User: The target is a putative bacterial toxin.

Target sequence: MCSQDEARGIISQLSESIAALFPQEQPDVILFGSYARNDAEDGSGVDVLYLIDAPRQAIAEKNWQIGGAAADLLMEHGVVVSPIVENRAYFHRNAETLPFFRNIRREGVRVSA

Starting nanobody, numbered sequentially along the chain: QVQLVESGGGLVQPGGSLRLSCVDSRSIDDYYFMNWYRQAPGKERELVAALYSDGDTSYADSVKGRFTISRDNAKNTVYLQMRDLKPEDTAVYYCNLVEVFSTDGNPWGQGTQVTVSS

In silico complex, binder last:
Amino acid sequence: MCSQDEARGIISQLSESIAALFPQEQPDVILFGSYARNDAEDGSGVDVLYLIDAPRQAIAEKNWQIGGAAADLLMEHGVVVSPIVENRAYFHRNAETLPFFRNIRREGVRVSA
Amino acid sequence: QVQLVESGGGLVQPGGSLRLSCVDSRSIDDYYFMNWYRQAPGKERELVAALYSDGDTSYADSVKGRFTISRDNAKNTVYLQMRDLKPEDTAVYYCNLVEVFSTDGNPWGQGTQVTVSS
């Protein structure tokens, strides 16, 4: 596992890769999961949600590249990185009804741009 | 550890059908996205179909109306039903199952070869 400062550095690198894949977007970046709760253990992933305006199919078309960026960071830092890229409107529309989104709404930490 | 095993590929004539399977050692209920990608020699890996956790689907324009993604949670299996196959569908097909809270980085399987030749 890594420190909170190390996790934010990893998120910064990931955000550069996401920006390259979606150059017209201004993502909202949200840390969630164990690192957001400060209860990360060995093997915990850095869980990051990127909210963008692209439709879900456009995101799915690049999920393998998003996964490649995460794999590169795992190789470089020894920390699992688990990015999810999702449509902003879909997330906010469903934030109180879908358990996964509700948990992010409750515990997520906005990462400053 | 997550192990994805793709199967069901083969050699088929144009107009034929195949059903690809992707089996995970864990329950597929936990996945956020379930995707099929393909990669032909010398080309980039491309999305074929996506099944979202809410049941919505997306398809590449080149396969829409011919391919169907589905899942069977009882069998921990994601399927790609391919109909009216064409030579341009020739590729290695990979499933990718994206899990929230991954502990192993959502690894890829080895893929399954589909060859469509006249």
């Amino acid at each position: 596992m890594c420190s909170q400062d190390e996790a934010r550095g990893i998120i910064s690198q990931l955000s550069e890769s996401i920006a390259a894949l979606f150059p017209q977007e201004q993502p909202d970046v949200i840390l969630f999961g164990s690192y957001a709760r400060n209860d990360a253990e060995d093997g915990s992933g850095v869980d990051v949600l990127y909210l963008i305006d692209a439709p879900r199919q456009a995101i799915a078309e690049k999920n393998w590249q998003i996964g490649g960026a995460a794999a590169d960071l795992l190789m470089e830092h020894g920390v699992v990185v688990s990015p999810i890229v999702e449509n902003r409107a879909y997330f906010h529309r469903n934030a109180e009804t879908l358990p996964f989104f509700r948990n992010i709404r409750r515990e997520g930490v906005r990462v400053s741009a | 550890q997550v192990q994805l095993v793709e199967s069901g590929g083969g050699l088929v004539q144009p107009g034929g059908s195949l059903r690809l399977s992707c089996v995970d050692s864990r329950s597929i209920d936990d996945y956020y996205f379930m995707n099929w990608y393909r990669q032909a020699p010398g080309k980039e890996r491309e999305l074929v179909a996506a099944l979202y956790s809410d049941g919505d689907t997306s398809y590449a324009d080149s396969v829409k109306g011919r391919f169907t993604i589905s899942r069977d949670n009882a069998k921990n299996t994601v399927y790609l039903q391919m109909r009216d196959l064409k030579p341009e569908d020739t590729a290695v097909y990979y499933c990718n199952l994206v899990e929230v809270f991954s502990t192993d980085g959502n690894p890829w399987g080895q893929g399954t070869q589909v060859t469509v030749s006249s």

Reply: Every structure and every effect on binding discussed here comes from computation, not from experiment.

User: Is the F33A mutant predicted to bind more strongly or more weakly than the starting nanobody?

Reply: More strongly, so it becomes the template. In the binder's CDR1, Phe33 rests against target Asn63, whereas Ala33 makes no lasting contact. Binder Tyr32 also loses touch with target Phe101. Lost contacts don't explain a gain, though the bulky ring may fit poorly beside a polar amide.

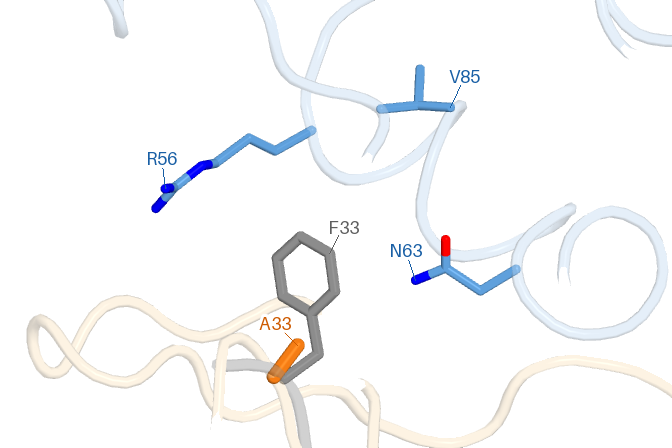
F33A near target Arg56, Asn63 and Val85, with the old side chain gray, the new one orange and target residues blue. The close-ups each come from a single predicted structure, whose polar contacts are dashed; the text follows the consensus of the predictions, so the two can differ.

User: True or false: D54I would raise the predicted affinity.

Reply: False; it falls sharply. Asp54, in the binder's CDR2, forms a salt bridge with target Arg56, hydrogen-bonds to Tyr90 and lies against Leu98. Isoleucine can make neither polar interaction, which may be why the mutant has no reliable docked structure.

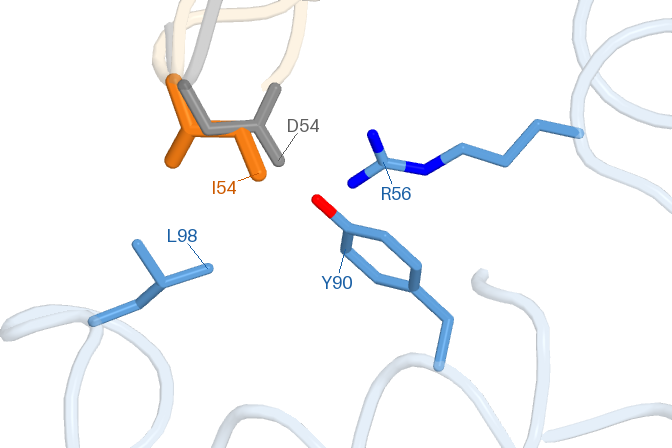
D54I laid onto the template's pose, with target Arg56, Tyr90 and Leu98.

User: Does D54N give better predicted affinity than the template?

Reply: No, far poorer, and again the binding mode is uncertain. Asparagine keeps aspartate's size and can still hydrogen-bond, but it is neutral. That suggests the negative charge facing target Arg56 is what matters.

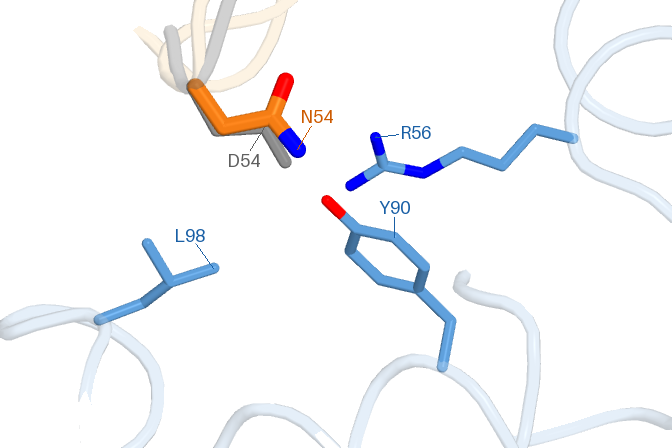
D54N superimposed on the template's pose, beside target Arg56, Tyr90 and Leu98.

User: Would the Y52I mutant be preferred over the template for engaging the target?

Reply: No, the template is predicted to bind better. The binder's CDR2 residue Tyr52 lies against target Arg56 and hydrogen-bonds to its backbone. Ile52 still touches that arginine but gives up both the bond and the flat aromatic face, and either loss could contribute.

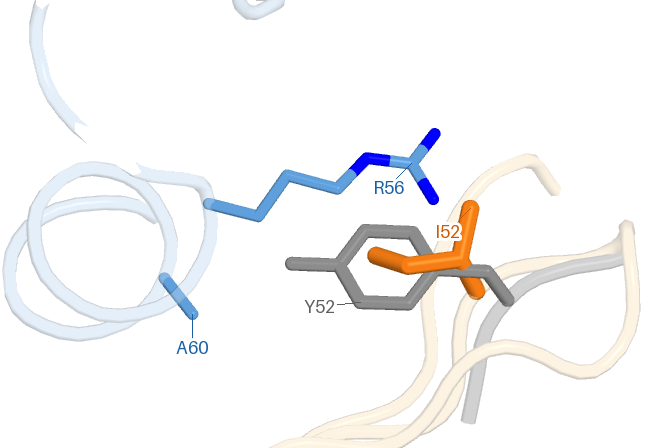
Y52I with target Arg56 and Ala60.

User: Pick the word for Y52W's predicted binding: stronger or weaker?

Reply: Stronger, and this mutant is the new template. Trp52 also lacks the backbone hydrogen bond, but its larger ring covers target Ala60 as well as Arg56. Elsewhere, binder Ser58 gains a hydrogen bond to target Gln57, and binder Val98 settles against target Asn63. Broad aromatic packing seems more valuable here than tyrosine's hydroxyl.

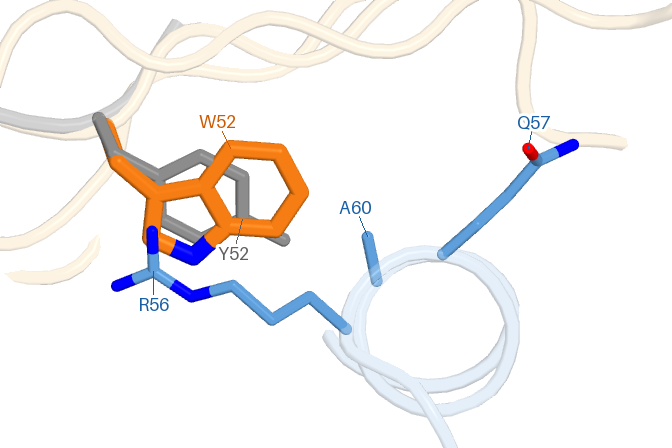
Y52W alongside target Arg56, Gln57 and Ala60.

User: True or false: V100M would boost affinity in the model.

Reply: False; computed affinity stays level, so the valine remains. At this position in the binder's CDR3, valine and methionine both sit against target Phe100. Binder Phe101 picks up contact with that same ring and loses it with target Asp47. Either hydrophobic side chain appears adequate.

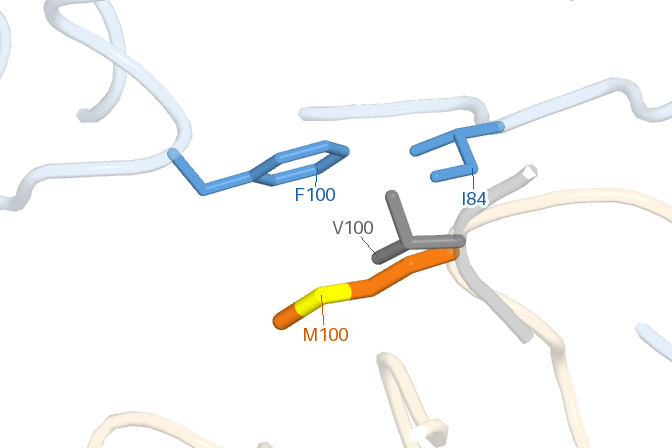
V100M near target Ile84 and Phe100.

User: Is Y32T expected to give better affinity than the template has?

Reply: No, much poorer. Binder Tyr32 nestles against target Ile84 and Phe100 while hydrogen-bonding to Glu86. The shorter threonine touches target Phe100 and Phe101 but misses Ile84 and Glu86.

The surrounding interface rearranges too. Binder Tyr37 trades packing on target Trp64 for a hydrogen bond to Asn63, and binder Trp52 moves from target Ala60 to Gln57. Binder Ser53 replaces Asp54 in bonding to target Tyr90. The tyrosine probably anchors the whole arrangement.

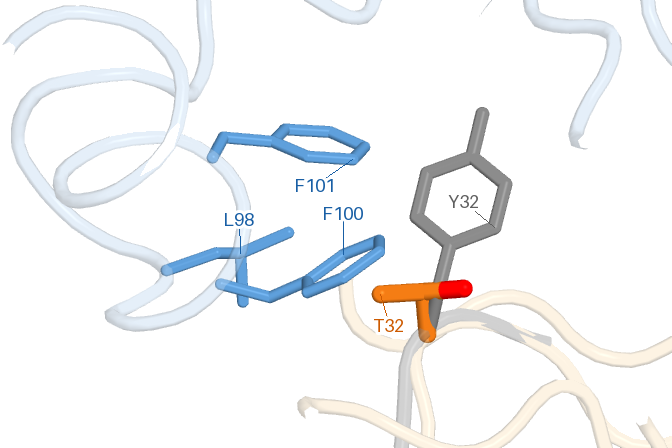
Y32T with the template laid onto the mutant's pose, showing target Leu98, Phe100 and Phe101.

User: Would E99F be favored over the template?

Reply: No; neither is predicted to bind better. Glu99, in the binder's CDR3, only grazes target Ser82 and Ile84, and phenylalanine does the same. With so little contact, even this drastic change in chemistry seems to matter little.

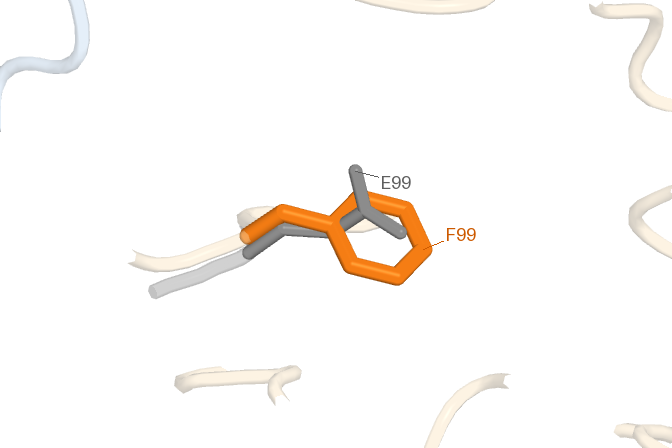
E99F, with no target residue close enough to be drawn.

User: Stronger or weaker: what is predicted for N35D/D54E/D104T?

Reply: Stronger, and all three substitutions enter the template. In the binder's CDR1, Asn35 only brushes target Ala60 and Asn63, while Asp35 hydrogen-bonds to Asn63. Binder Glu54 keeps the aspartate's interactions with target Arg56, Tyr90 and Leu98, and its longer side chain adds packing against Tyr90. In CDR3, Thr104 stays as marginal to target Leu74 and Val80 as Asp104 is.

Binder Val100 also reaches target Phe32, and the backbone of binder Phe101 bonds to target Asp47. Because the substitutions arrive together, none can be credited individually.

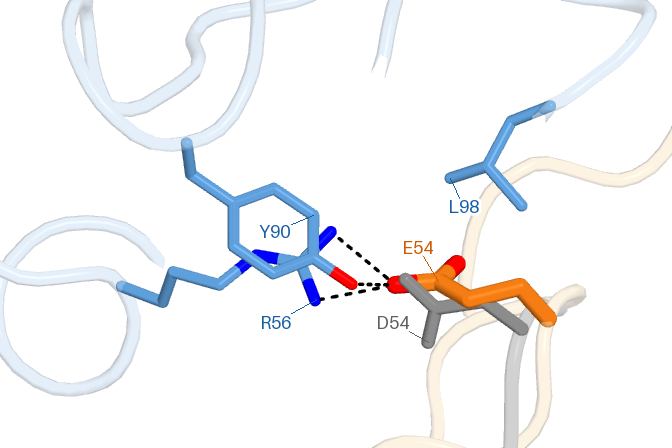
The D54E substitution with target Arg56, Tyr90 and Leu98.

User: True or false: Y32T/F101M/S102G would improve predicted affinity.

Reply: False; it drops steeply, and no dependable pose emerges. Besides removing binder Tyr32, this mutant alters CDR3, where Phe101 lies against target Phe32 and Asp47, and the backbones of binder residues 101 and 102 bond to target Asp47 and Ser82. Methionine and glycine could loosen that loop, but Y32T is already very damaging alone, so their share is unknown.

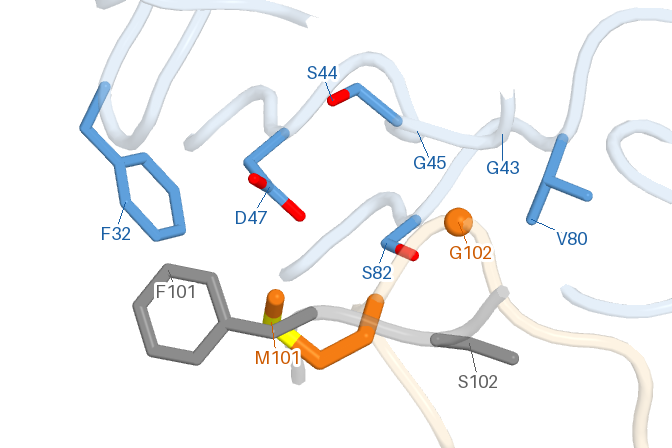
F101M/S102G laid onto the template's pose, near target Phe32, Gly43, Ser44, Gly45, Asp47, Val80 and Ser82.

User: Does D56L give the binder better computed affinity?

Reply: No, far poorer. Asp56 in the binder's CDR2 also forms a salt bridge with target Arg56, and leucine exchanges that for contact with target Leu98. Over in CDR3, Val100 leaves target Phe32, and Phe101 loses its backbone bond to target Asp47. A hydrophobic contact apparently cannot replace the charge pair.

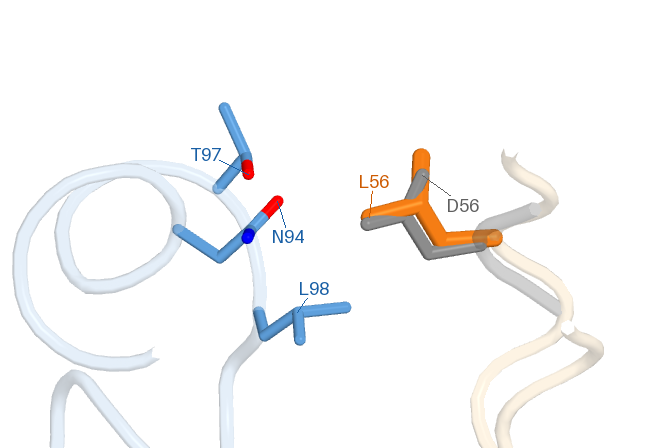
D56L with the template overlaid on the mutant's pose, showing target Asn94, Thr97 and Leu98.

User: Would T103F engage the target better than the template does?

Reply: No, the two are predicted to bind about equally. Thr103, in the binder's CDR3, hardly reaches target Gly43 and Val80, whereas phenylalanine lies against target Gly67, Ala70 and Ala71. However, the binder's framework Arg45 comes away from target Trp64, so gain and loss may cancel. The threonine stays.

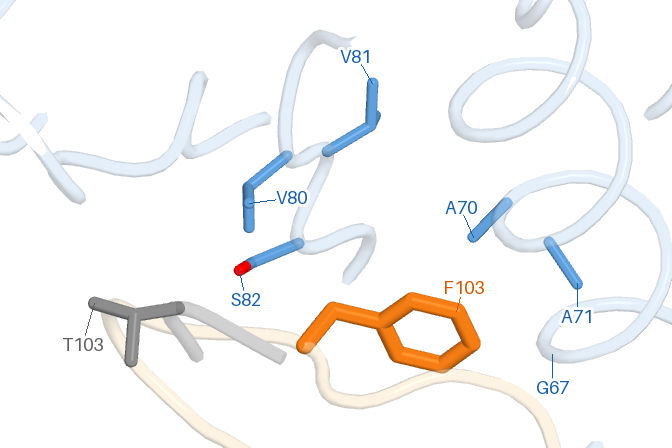
T103F with the template placed on the mutant's pose, among target Gly67, Ala70, Ala71, Val80, Val81 and Ser82.

User: Is modelled binding stronger or weaker with G105I?

Reply: Neither; it is about equal, and the template is unchanged. Gly105 in the binder's CDR3 only skims target Val80, while isoleucine meets target Leu74. That is a reasonable hydrophobic pairing, but perhaps too peripheral to help.

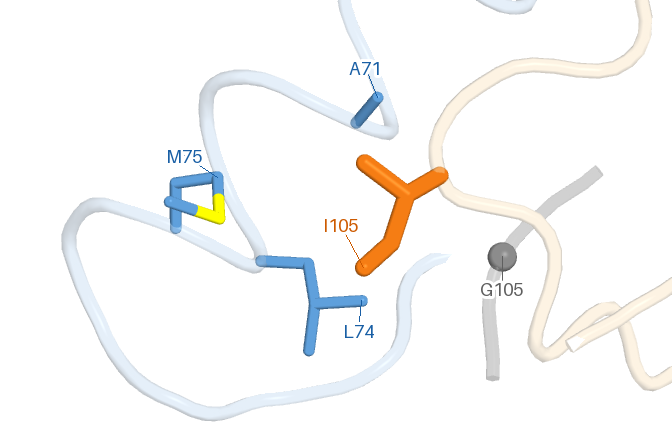
G105I with the template laid onto the mutant's pose, beside target Ala71, Leu74 and Met75.

User: True or false: D35N would increase the expected affinity.

Reply: False; it stays level, and Asp35 is kept. Restoring the binder's original asparagine removes the hydrogen bond to target Asn63, and binder Val100 loses contact with target Phe32. Neither interaction appears essential. The triple mutant's gain therefore probably owes more to D54E, D104T or both.

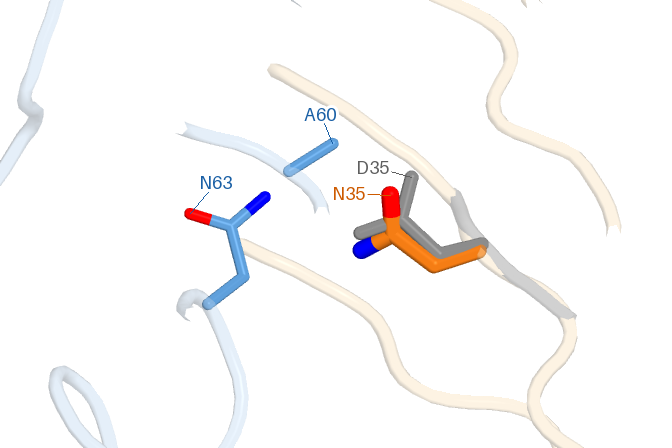
D35N next to target Ala60 and Asn63.

User: Does V98W have better predicted affinity than the template?

Reply: No, poorer. Val98 in the binder's CDR3 fits against target Asn63, and tryptophan extends that contact to Trp64 and Gly67. Yet binder Arg45 loses target Trp64, binder Val100 loses target Phe32, and binder Phe101 no longer bonds to target Asp47. The large ring likely displaces its neighbors.

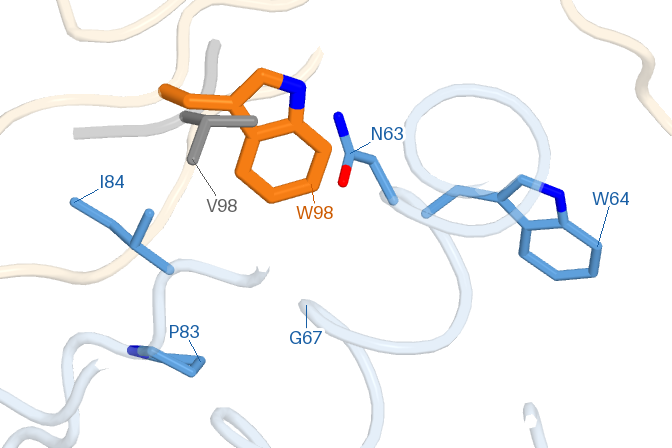
V98W among target Asn63, Trp64, Gly67, Pro83 and Ile84.

User: Would the Y59L mutant be preferred for binding?

Reply: No; the prediction favors neither, so Tyr59 stays. This residue in the binder's CDR2 hydrogen-bonds to target Gln57 through its backbone. Leucine preserves that bond, which plausibly explains why the side chain makes little difference.

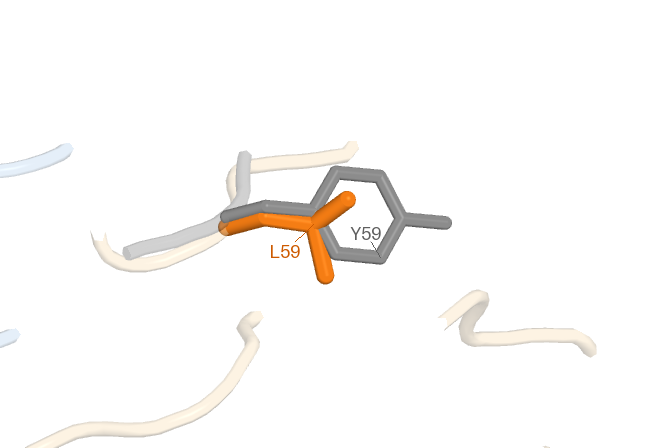
Y59L, with no target residue near enough to appear.

User: Which word fits the predicted binding of V98Q, stronger or weaker?

Reply: Weaker. Glutamine gives up the binder valine's snug contact with target Asn63 and only brushes Asn63 and Pro83. Binder Val100 again loses target Phe32, and binder Phe101 loses both its packing and its backbone bond with target Asp47. Taken with V98W, this suggests that a compact hydrophobic residue here helps seat CDR3.

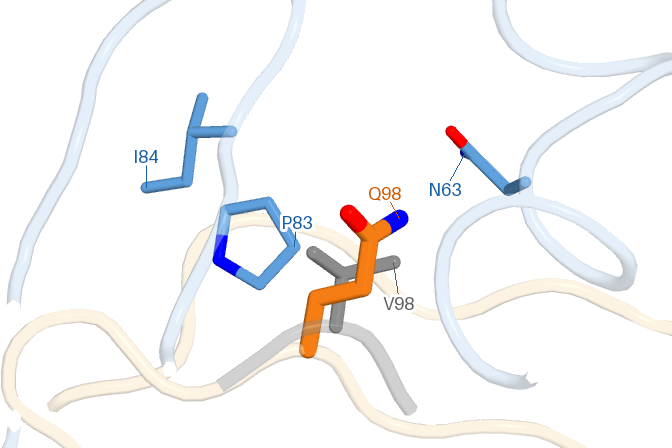
V98Q near target Asn63, Pro83 and Ile84.

User: True or false: W52E would boost the computed affinity.

Reply: False; it falls a long way, and the mutant cannot be placed on the target with confidence. Glutamate might seem a natural partner for target Arg56, but it removes the ring covering Arg56 and Ala60. It also adds negative charge near binder Glu54 and Asp56, which may cause repulsion.

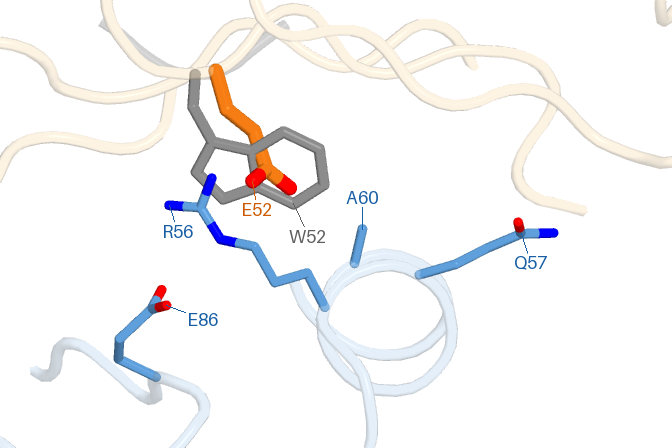
W52E laid onto the template's pose, with target Arg56, Gln57, Ala60 and Glu86.

User: Which design comes out best overall?

Reply: The one carrying F33A/N35D/Y52W/D54E/D104T. It is predicted to bind far better than the starting nanobody, and its interface is modelled with confidence.

Its sequence is: QVQLVESGGGLVQPGGSLRLSCVDSRSIDDYYAMDWYRQAPGKERELVAALWSEGDTSYADSVKGRFTISRDNAKNTVYLQMRDLKPEDTAVYYCNLVEVFSTTGNPWGQGTQVTVSS

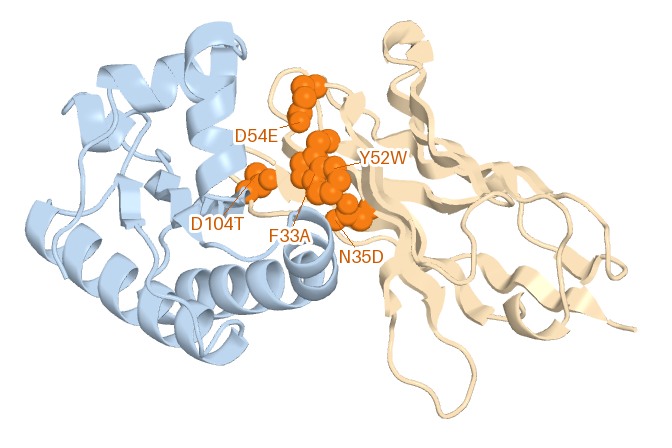
The final complex, with the target pale blue, the binder pale orange and side chains that differ from the start as orange spheres.

User: What does this target want from a binder?

Reply: The predictions favor surrounding target Arg56 with acidic side chains at binder positions 54 and 56 and a broad aromatic at 52, where tryptophan does best of those tried. They also favor binder Tyr32, whose ring meets target Ile84 and Phe100 while its hydroxyl reaches Glu86. Small residues suit two other binder sites: alanine at 33 and valine at 98.

In the best model, CDR3 residues 100 to 102 supply hydrophobic packing on target Phe32 and Phe100, plus backbone bonds to Asp47 and Ser82. The binder's framework residues Tyr37, Arg45 and Leu47 cover the target helix around Ala60 and Trp64, though their importance is untested.

The changes to avoid are neutralizing binder position 54 or 56, removing the ring at 32 or 52, and putting a bulky or long polar side chain at 98. The substitutions tried alone at 35, 59, 99, 100, 103 and 105 leave predicted binding about level, even when they add contacts.